Changes to a minibinder against archaeal nascent polypeptide-associated complex protein

The target is nascent polypeptide-associated complex protein from Archaea.

Target sequence: MIPGVGGMNPRQMQRLMQQMGIKTSEVDASEVIVKKTDGSEIVVSSPQVVIMDIQGQKMLQISGSIAEREAGPNEEDIKLVIEQAGCSREEAIGALKEAKGEVAAAILRLHEKRGSG

Starting binder sequence: DLERRLRKAIKYRLQAITMYEWLERKMEEEGEDEQAEERMAILRDFIRNARREIRRLRREIARANQ

Predicted complex (target, then binder):
């Protein structure tokens, strides 16, 4: 036991990895983005990224500052809002966020802003 | 430096956990394996030691920032 090097035995770990046929490689990354199926994202800043290959099965190991951020509106919805409300891209994105992605509500809100001025 | 040591300890602990879980799953699929059990015991000790080192390093970093 060697507590001075963090209480771990890296040589023992390396030997075990060799016995198990494990290959590792580090990935030098500034961030990791996980695009979820609902369109939201998990963002890992200052990440440590390791690819671990155990007998042909590849895995990613990621650690760092993990945060989640909301999905942006999709391009089809943005385009439709622009076409129907006659607005800029930025206006369409903002309206869609306020309407929680509902295109009809976003268009209506944009028309209301112009009519009430 | 302390932050570099912390990053290494976190990395090594995560690697050991992944290896441990892989061995567990392999034993569930293929049956008992004495060698796998010995390796899991080594990994369990490594994971415990790494957790302790991570906690120690975090405390030292916090003190250095006072």
């Amino acid at each position: 036991m060697i507590p001075g090097v963090g209480g771990m035995n890296p040589r023992q770990m390396q030997r075990l990895m060799q016995q198990m046929g494990i290959k590792t490689s580090e990935v030098d990354a500034s961030e990791v983005i996980v695009k979820k199926t609902d369109g939201s994202e998990i963002v890992v800043s200052s990440p440590q990224v390791v690819i671990m290959d155990i007998q042909g099965q590849k895995m990613l190991q990621i650690s760092g500052s993990i945060a989640e951020r909301e999905a942006g509106p999709n391009e089809e919805d943005i385009k439709l809002v622009i076409e129907q409300a006659g607005c800029s891209r930025e206006e369409a994105i903002g309206a869609l966020k306020e309407a929680k992605g509902e295109v009809a509500a976003a268009i209506l809100r944009l028309h209301e802003k112009r009519g009430s001025g | 430096d302390l932050e570099r040591r912390l990053r290494k300890a976190i990395k090594y602990r995560l690697q050991a956990i992944t290896m441990y879980e892989w061995l567990e799953r392999k034993m569930e699929e293929e049956g008992e394996d004495e060698q796998a059990e010995e390796r899991m015991a080594i990994l369990r000790d490594f994971i415990r030691n790494a957790r302790r080192e991570i906690r120690r390093l975090r405390r030292e970093i916090a003190r250095a920032n006072q």

All structures and binding effects here are computed rather than measured, and would need experiments to confirm them.

With valine in place of binder Ala16, leucine in place of Phe46 and asparagine in place of Glu53, the complex is predicted to be far more loosely bound. Originally, Ala16 in the first helix grazes target Met13, while Phe46 in the second rests against target Met8, Asn9 and Met13. Glu53 has no steady contact. The variant cannot be placed reliably, so no single change can be blamed, and the starting design remains the running best.

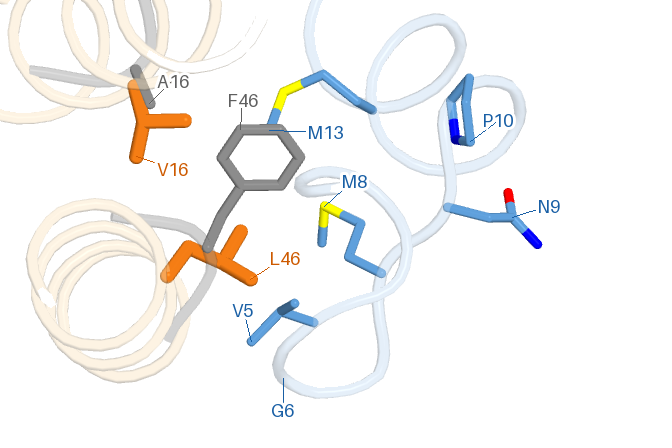
Leucine at 46 and valine at 16 near target Met8, Asn9 and Met13, with old side chains gray, new ones orange and target residues blue. These views use one predicted model apiece and draw its polar contacts as dashes; the description keeps to bonds found in a majority of the models.

The sequence with isoleucine in place of Phe46 is predicted to bind about as tightly as the running best. Isoleucine keeps target Met13 and trades target Met8 and Asn9 for Gln12. Binder Tyr12 picks up target Asn9 and Met13, perhaps offsetting contacts lost by binder Arg7 and Ala50. Phe46 stays.

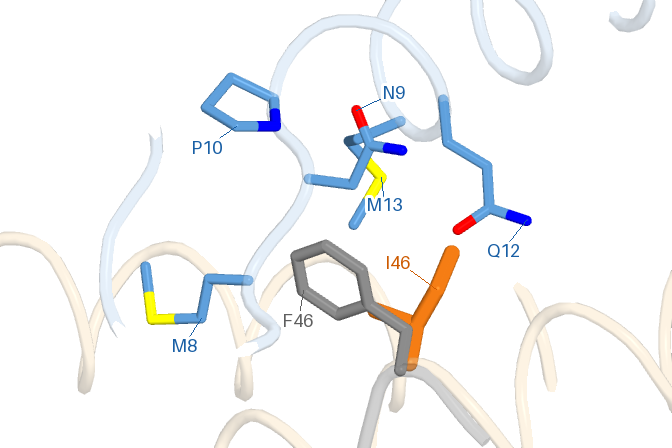
Isoleucine in place of Phe46, with target Met8, Asn9, Gln12 and Met13.

In terms of predicted binding, lysine in place of Ala16 is a step backward. Alanine lies just within reach of target Met13, and the lysine variant has no dependable placement. A long, charged side chain probably fits poorly beside that methionine, and alanine is kept.

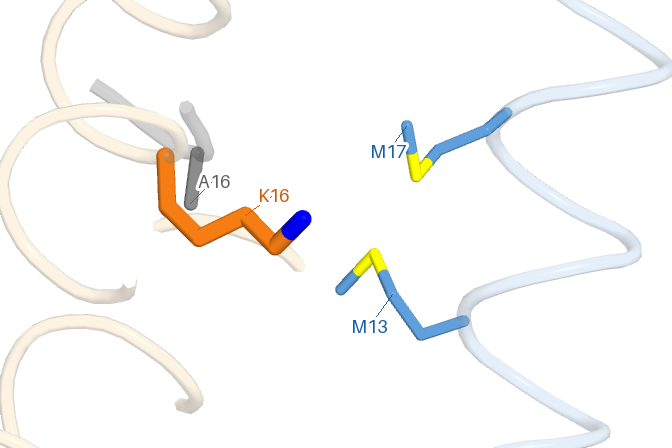
Lysine in place of Ala16, with target Met13 and Met17.

The variant with tyrosine in place of Lys26 is expected to engage the target about as strongly as the running best. Neither side chain makes steady contact from this spot on the first helix, so the ring seems to have little to offer. The change is not adopted.

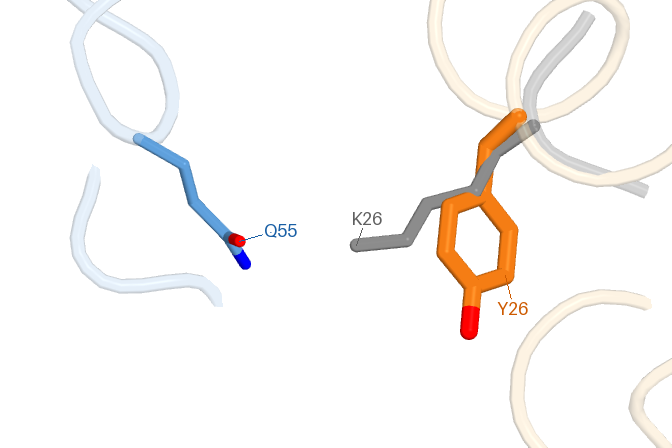
Tyrosine in place of Lys26, with target Gln55.

Leucine in place of Gln15, threonine in place of Ile17 and phenylalanine in place of Ile42 add up to a large predicted improvement. Gln15 lies against target Met52 and Gln61, whereas leucine meets target Met17, Thr24 and Met52. On the second helix, Phe42 settles against target Gln12 and Leu16, which isoleucine only skims. Position 17 stays out of steady contact, while binder Lys8 gains target Pro10 and binder Tyr12 gains target Met13. Better nonpolar packing at 15 and 42 is a likely explanation, though neither is isolated. All three changes enter the running best.

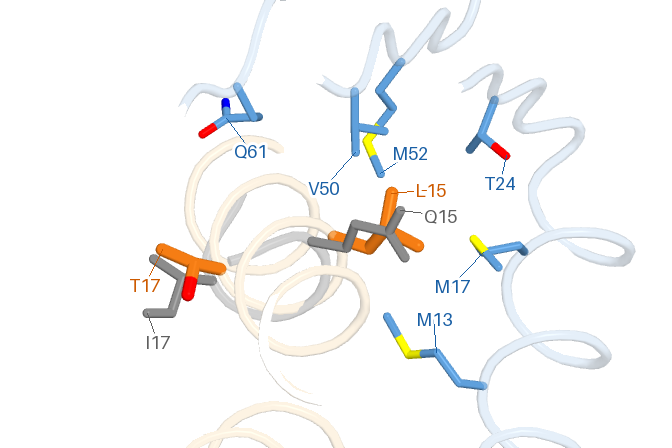
Leucine at 15 and threonine at 17, with target Met17, Thr24, Met52 and Gln61.

For serine in place of Arg13, the prediction is no real difference. Neither residue holds a steady contact with the target from this first-helix position, which may be why shortening the side chain costs nothing evident. Arg13 stays.

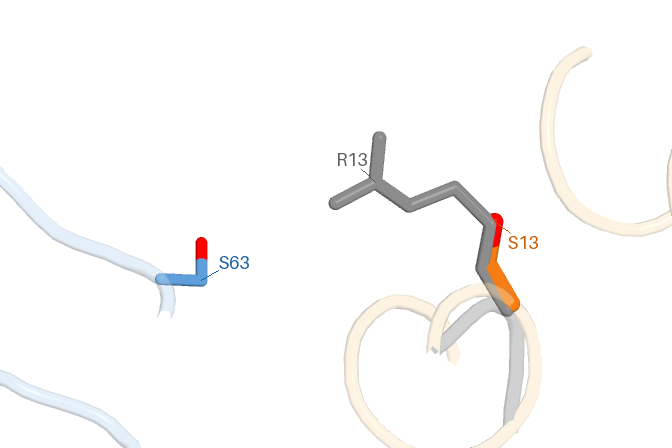
Serine in place of Arg13, with target Ser63.

With arginine in place of Lys11 and asparagine in place of both Arg13 and Leu15, the modelled complex seems more loosely bound. Arg11 preserves the salt bridge to target Glu26, and position 13 still has no partner. Asn15 keeps target Met52 but gives up Met17 and Thr24, while binder Tyr12 loses target Met13 and a hydrogen bond to target Gln14. A short polar group among methionines is a plausible cause, and none of the changes is kept.

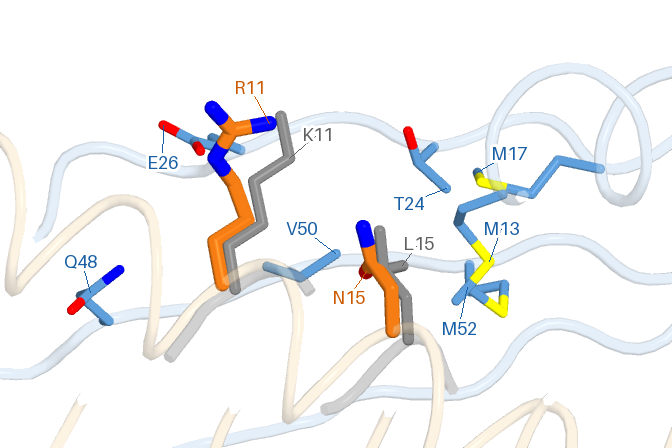
Asparagine at 15 and arginine at 11, with target Met17, Thr24, Glu26 and Met52.

The sequence with threonine in place of Asn49 is predicted to bind with essentially unchanged tightness. Asn49, on the second helix, touches target Gly7 and hydrogen bonds to its backbone. Threonine leans on target Met8 instead, apparently an even trade, and asparagine is retained.

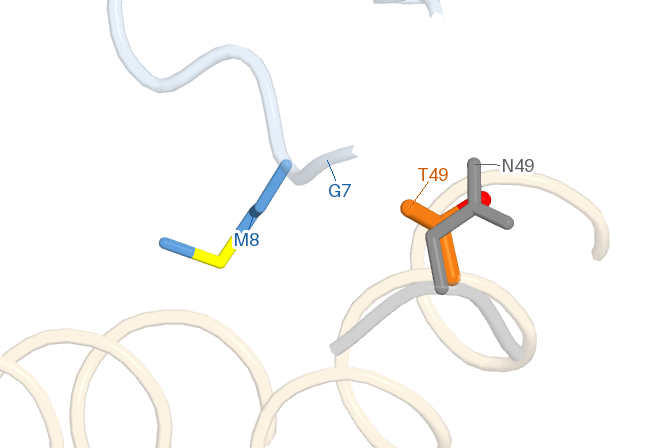
Threonine in place of Asn49, with target Gly7 and Met8.

In computed binding, proline in place of Lys8, glutamate in place of Ile10 and arginine in place of Lys11 are a step back. Position 8 lets go of target Pro10 and position 10 of target Gln48, and Arg11 now only brushes target Glu26, without a salt bridge. Proline may also disturb the first helix. Binder Arg25 gains a hydrogen bond to target Gln57, but the variant is set aside.

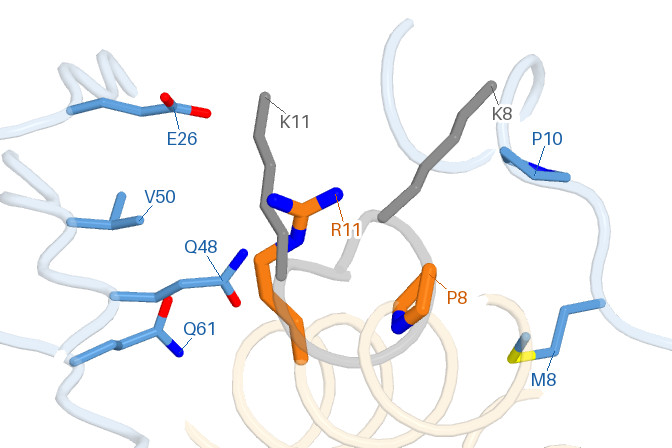
Arginine at 11 and proline at 8, with target Pro10, Glu26 and Gln48.

The variant with asparagine in place of Lys11 and glutamine in place of Leu43 is predicted to engage the target far less strongly. In the running best, Lys11 pairs with target Glu26, and Leu43 sits against target Met13 and Leu16. No trustworthy arrangement emerges for the variant. Removing the charge, making a nonpolar contact polar, or both could be responsible, and neither change is kept.

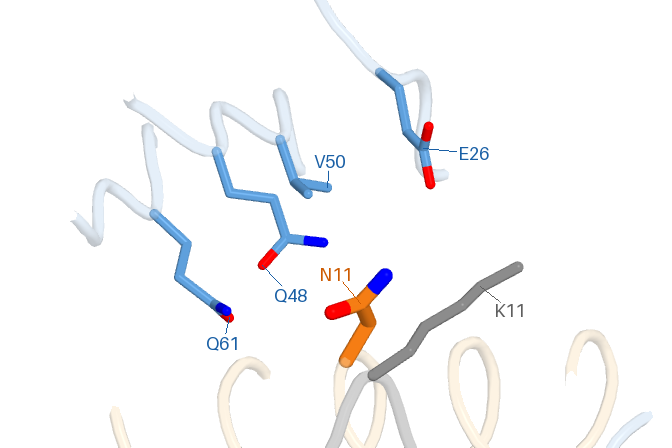
Asparagine in place of Lys11, with target Glu26, Gln48 and Val50.

Threonine in place of Arg7, tyrosine in place of Lys8 and histidine in place of Lys11 amount to a predicted setback. Position 7 loses the hydrogen bond from its backbone to target Gln48, and position 8 leaves target Pro10. His11 touches target Val50 but forms no salt bridge with target Glu26, as might be expected of a shorter, mostly neutral side chain. These losses cannot be weighed separately, and the running best stands.

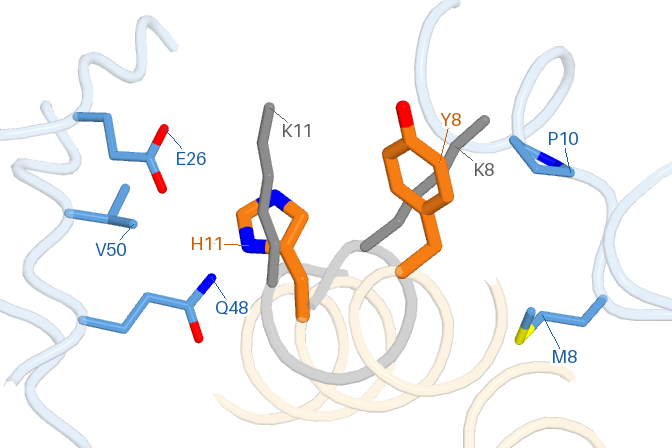
Histidine at 11 and tyrosine at 8, with target Pro10, Glu26 and Val50.

For asparagine in place of Leu14, the prediction is better binding. Leucine rests against target Gln61, in a strand, whereas Asn14 hydrogen bonds to that residue through the binder's backbone. Binder Lys11 also gains target Val50. Since the bond does not use the new side chain, the benefit may come from a small shift in how the helix sits. Asn14 joins the running best.

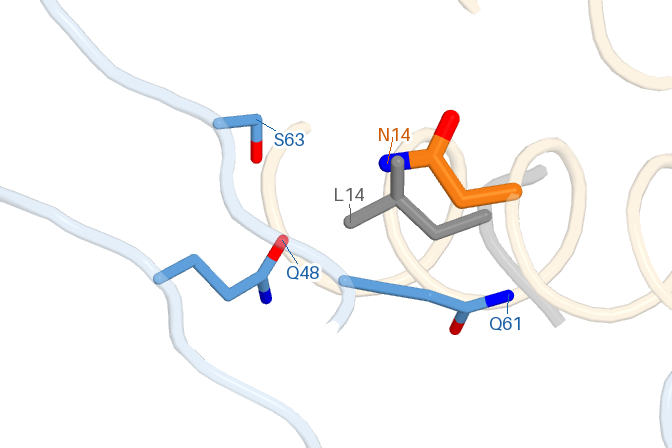
Asparagine in place of Leu14, with target Gln48, Gln61 and Ser63.

With phenylalanine in place of Arg39, the complex is predicted to be far more loosely bound. From the second helix, arginine lies along target Leu16 and Met20, and the ring keeps both and adds target Ile22, so the local contacts do not explain the result. Farther away, binder Lys8, Lys11 and Tyr12 lose target Pro10, Val50 and Met8 respectively, suggesting that the binder shifts. Arg39 stays.

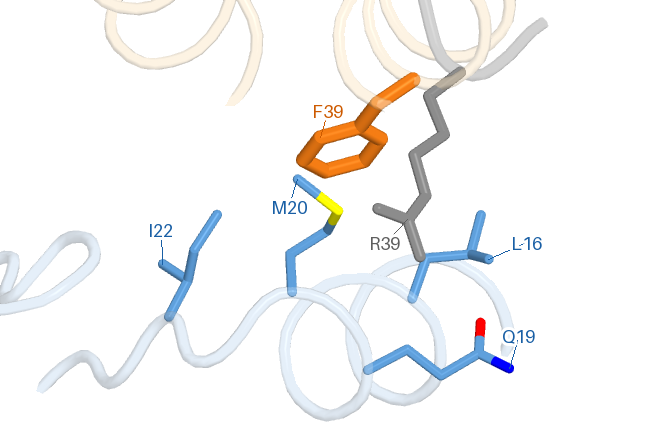
Phenylalanine in place of Arg39, with target Leu16, Gln19, Met20 and Ile22.

The sequence with arginine in place of both Asn14 and Ala16 and lysine in place of Ala50 is predicted to bind far more loosely. Beforehand, Asn14 bonds to target Gln61, and the alanines nestle against target Met13 and Met8 respectively. The variant's position on the target is uncertain. Long, charged side chains probably crowd these close nonpolar contacts, and all three changes are dropped.

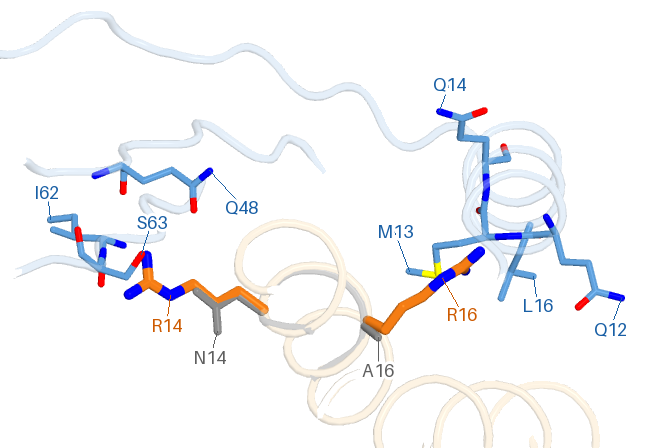
Arginines at 16 and 14, laid onto the earlier design's pose, with target Met13, Gln48 and Ser63.

For predicted binding, threonine in place of Lys8 and isoleucine in place of both Leu15 and Phe42 are a step backward. Thr8 loses target Pro10, Ile15 holds target Met52 but not Met17, and Ile42 only grazes target Gln12 and Leu16. Binder Met19 also parts from target Met52. Positions 15 and 42 remain nonpolar, so shape and reach may matter as well. The running best is unchanged.

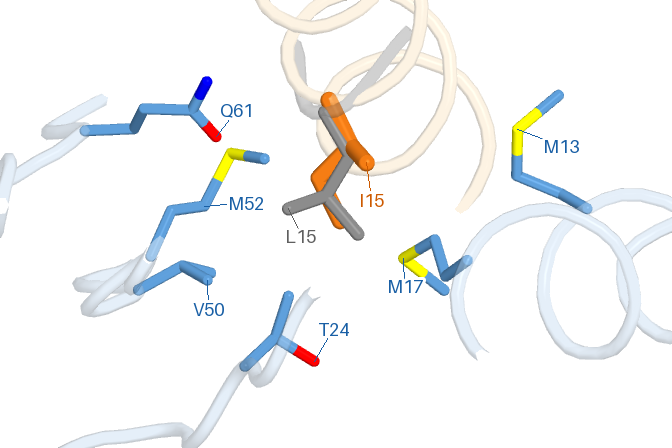
Isoleucine in place of Leu15, with target Met17, Thr24 and Met52.

The variant with glutamine in place of Lys8 and leucine in place of Phe46 is expected to engage the target far less strongly. Gln8 leaves target Pro10, and Leu46 keeps target Met8 but loses Asn9 and Met13. Binder Tyr12, Leu15 and Ala16 lose contacts too. The isoleucine tolerated earlier at 46 retains target Met13, hinting that this contact matters, although leucine is not tested alone. Neither change is carried forward.

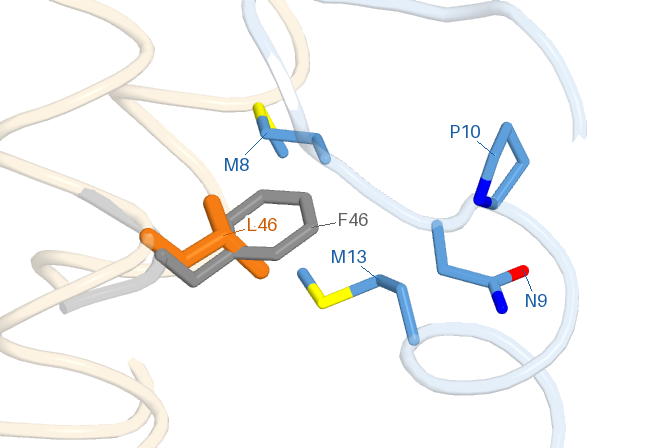
Leucine in place of Phe46, with target Met8, Asn9 and Met13.

Aspartate in place of Asn49 comes out as a neutral change in the prediction. Asparagine rests on target Gly7, while aspartate only skims target Gly7 and Met8. As with threonine, the exact contact with this loop seems to count for little, and Asn49 stays.

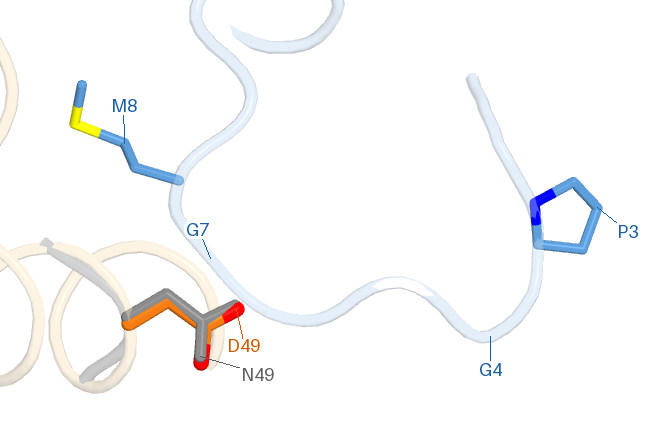
Aspartate in place of Asn49, with target Gly7 and Met8.

For arginine in place of Ile10, phenylalanine in place of Tyr12 and serine in place of Phe42, the prediction is far worse binding. Position 10 is marginal before and after. Phe12 keeps target Met8, Pro10 and Met13 but, lacking the hydroxyl, loses the hydrogen bond to target Gln14. Ser42 gives up target Gln12, Met13 and Leu16. Either loss could contribute, and the variant is discarded.

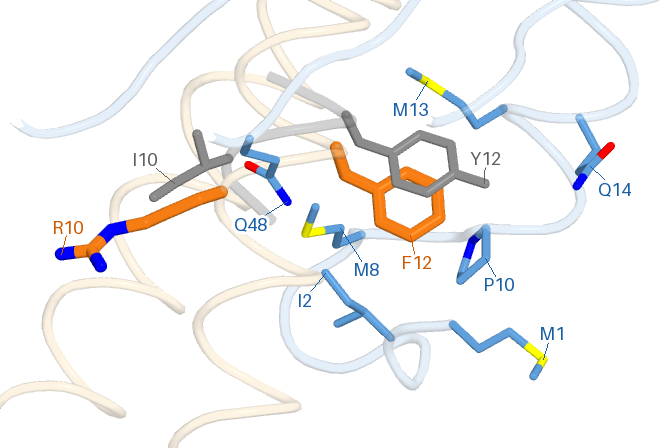
Phenylalanine at 12 and arginine at 10, with target Met8, Pro10, Gln14 and Gln48.

With leucine in place of Asn14 and glycine in place of Thr18, the modelled complex seems more tightly bound. Thr18 contacts target Met52 and Met59 and hydrogen bonds to target Gln61, all of which glycine scarcely reaches. However, Leu14 now spreads across target Gln48, Gln61, Ile62 and Ser63, and binder Ile10, Leu15 and Trp22 gain target Gln48, Thr24 and Met59 respectively. Both changes are kept. Only Gly18 separates this sequence from the earlier running best that carries Leu14, so glycine appears to help in that setting, perhaps by letting the helix settle closer to the target's strands.

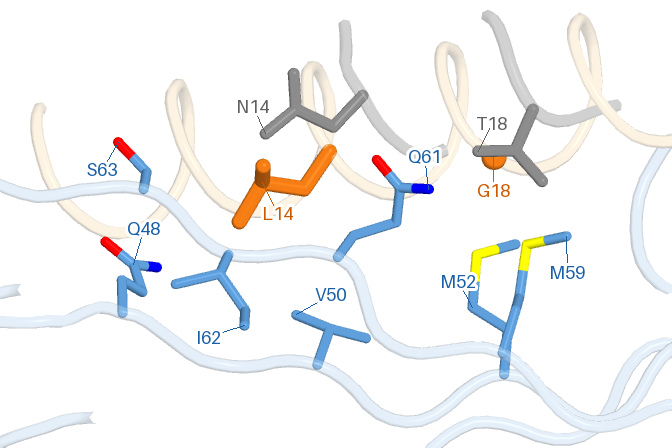
Leucine at 14 and glycine at 18, with target Gln48, Met52, Met59, Gln61 and Ser63.

This variant is the best design overall and is predicted to bind far better than the start, with a confidently modelled interface. It carries leucine in place of Gln15, threonine in place of Ile17, glycine in place of Thr18 and phenylalanine in place of Ile42.

Final binder sequence: DLERRLRKAIKYRLLATGMYEWLERKMEEEGEDEQAEERMAFLRDFIRNARREIRRLRREIARANQ

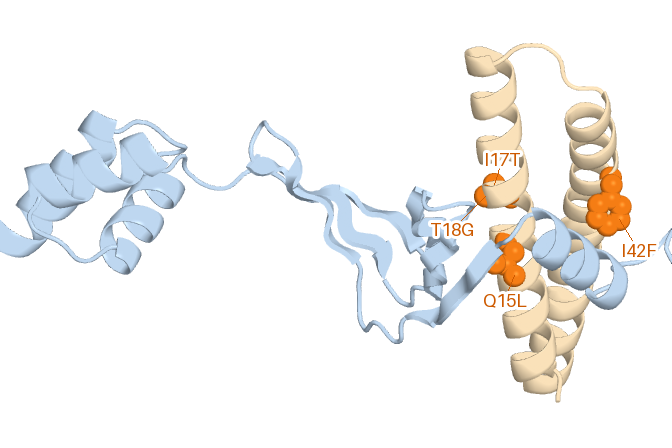
The whole final complex, with the target pale blue, the binder pale orange and side chains that differ from the start as orange spheres.

The predictions favor a binder that covers this target's methionine-rich surface with well-fitted nonpolar side chains. On the first helix, that means leucine at 15 against target Met17 and Met52, a small residue at 16 beside target Met13, and glycine at 18 when 14 is leucine. Binder Met19 and Trp22 make broad contacts but are never varied. On the second helix, it means phenylalanine at 42, leucine at 43 and a residue at 46 that reaches target Met13, as phenylalanine and isoleucine do.

Around that core, the favored designs keep Lys11 paired with target Glu26, Tyr12 bonded to target Gln14 and Arg39 along target Leu16 and Met20. Binder positions 13, 26 and 49 tolerate the single changes tried. The predictions argue most directly against lysine at 16 and phenylalanine at 39. On the weaker evidence of combined changes, they also discourage polar residues at 15, 42 and 43, leucine at 46, a long charged residue at 50, and loss of the salt bridge at 11.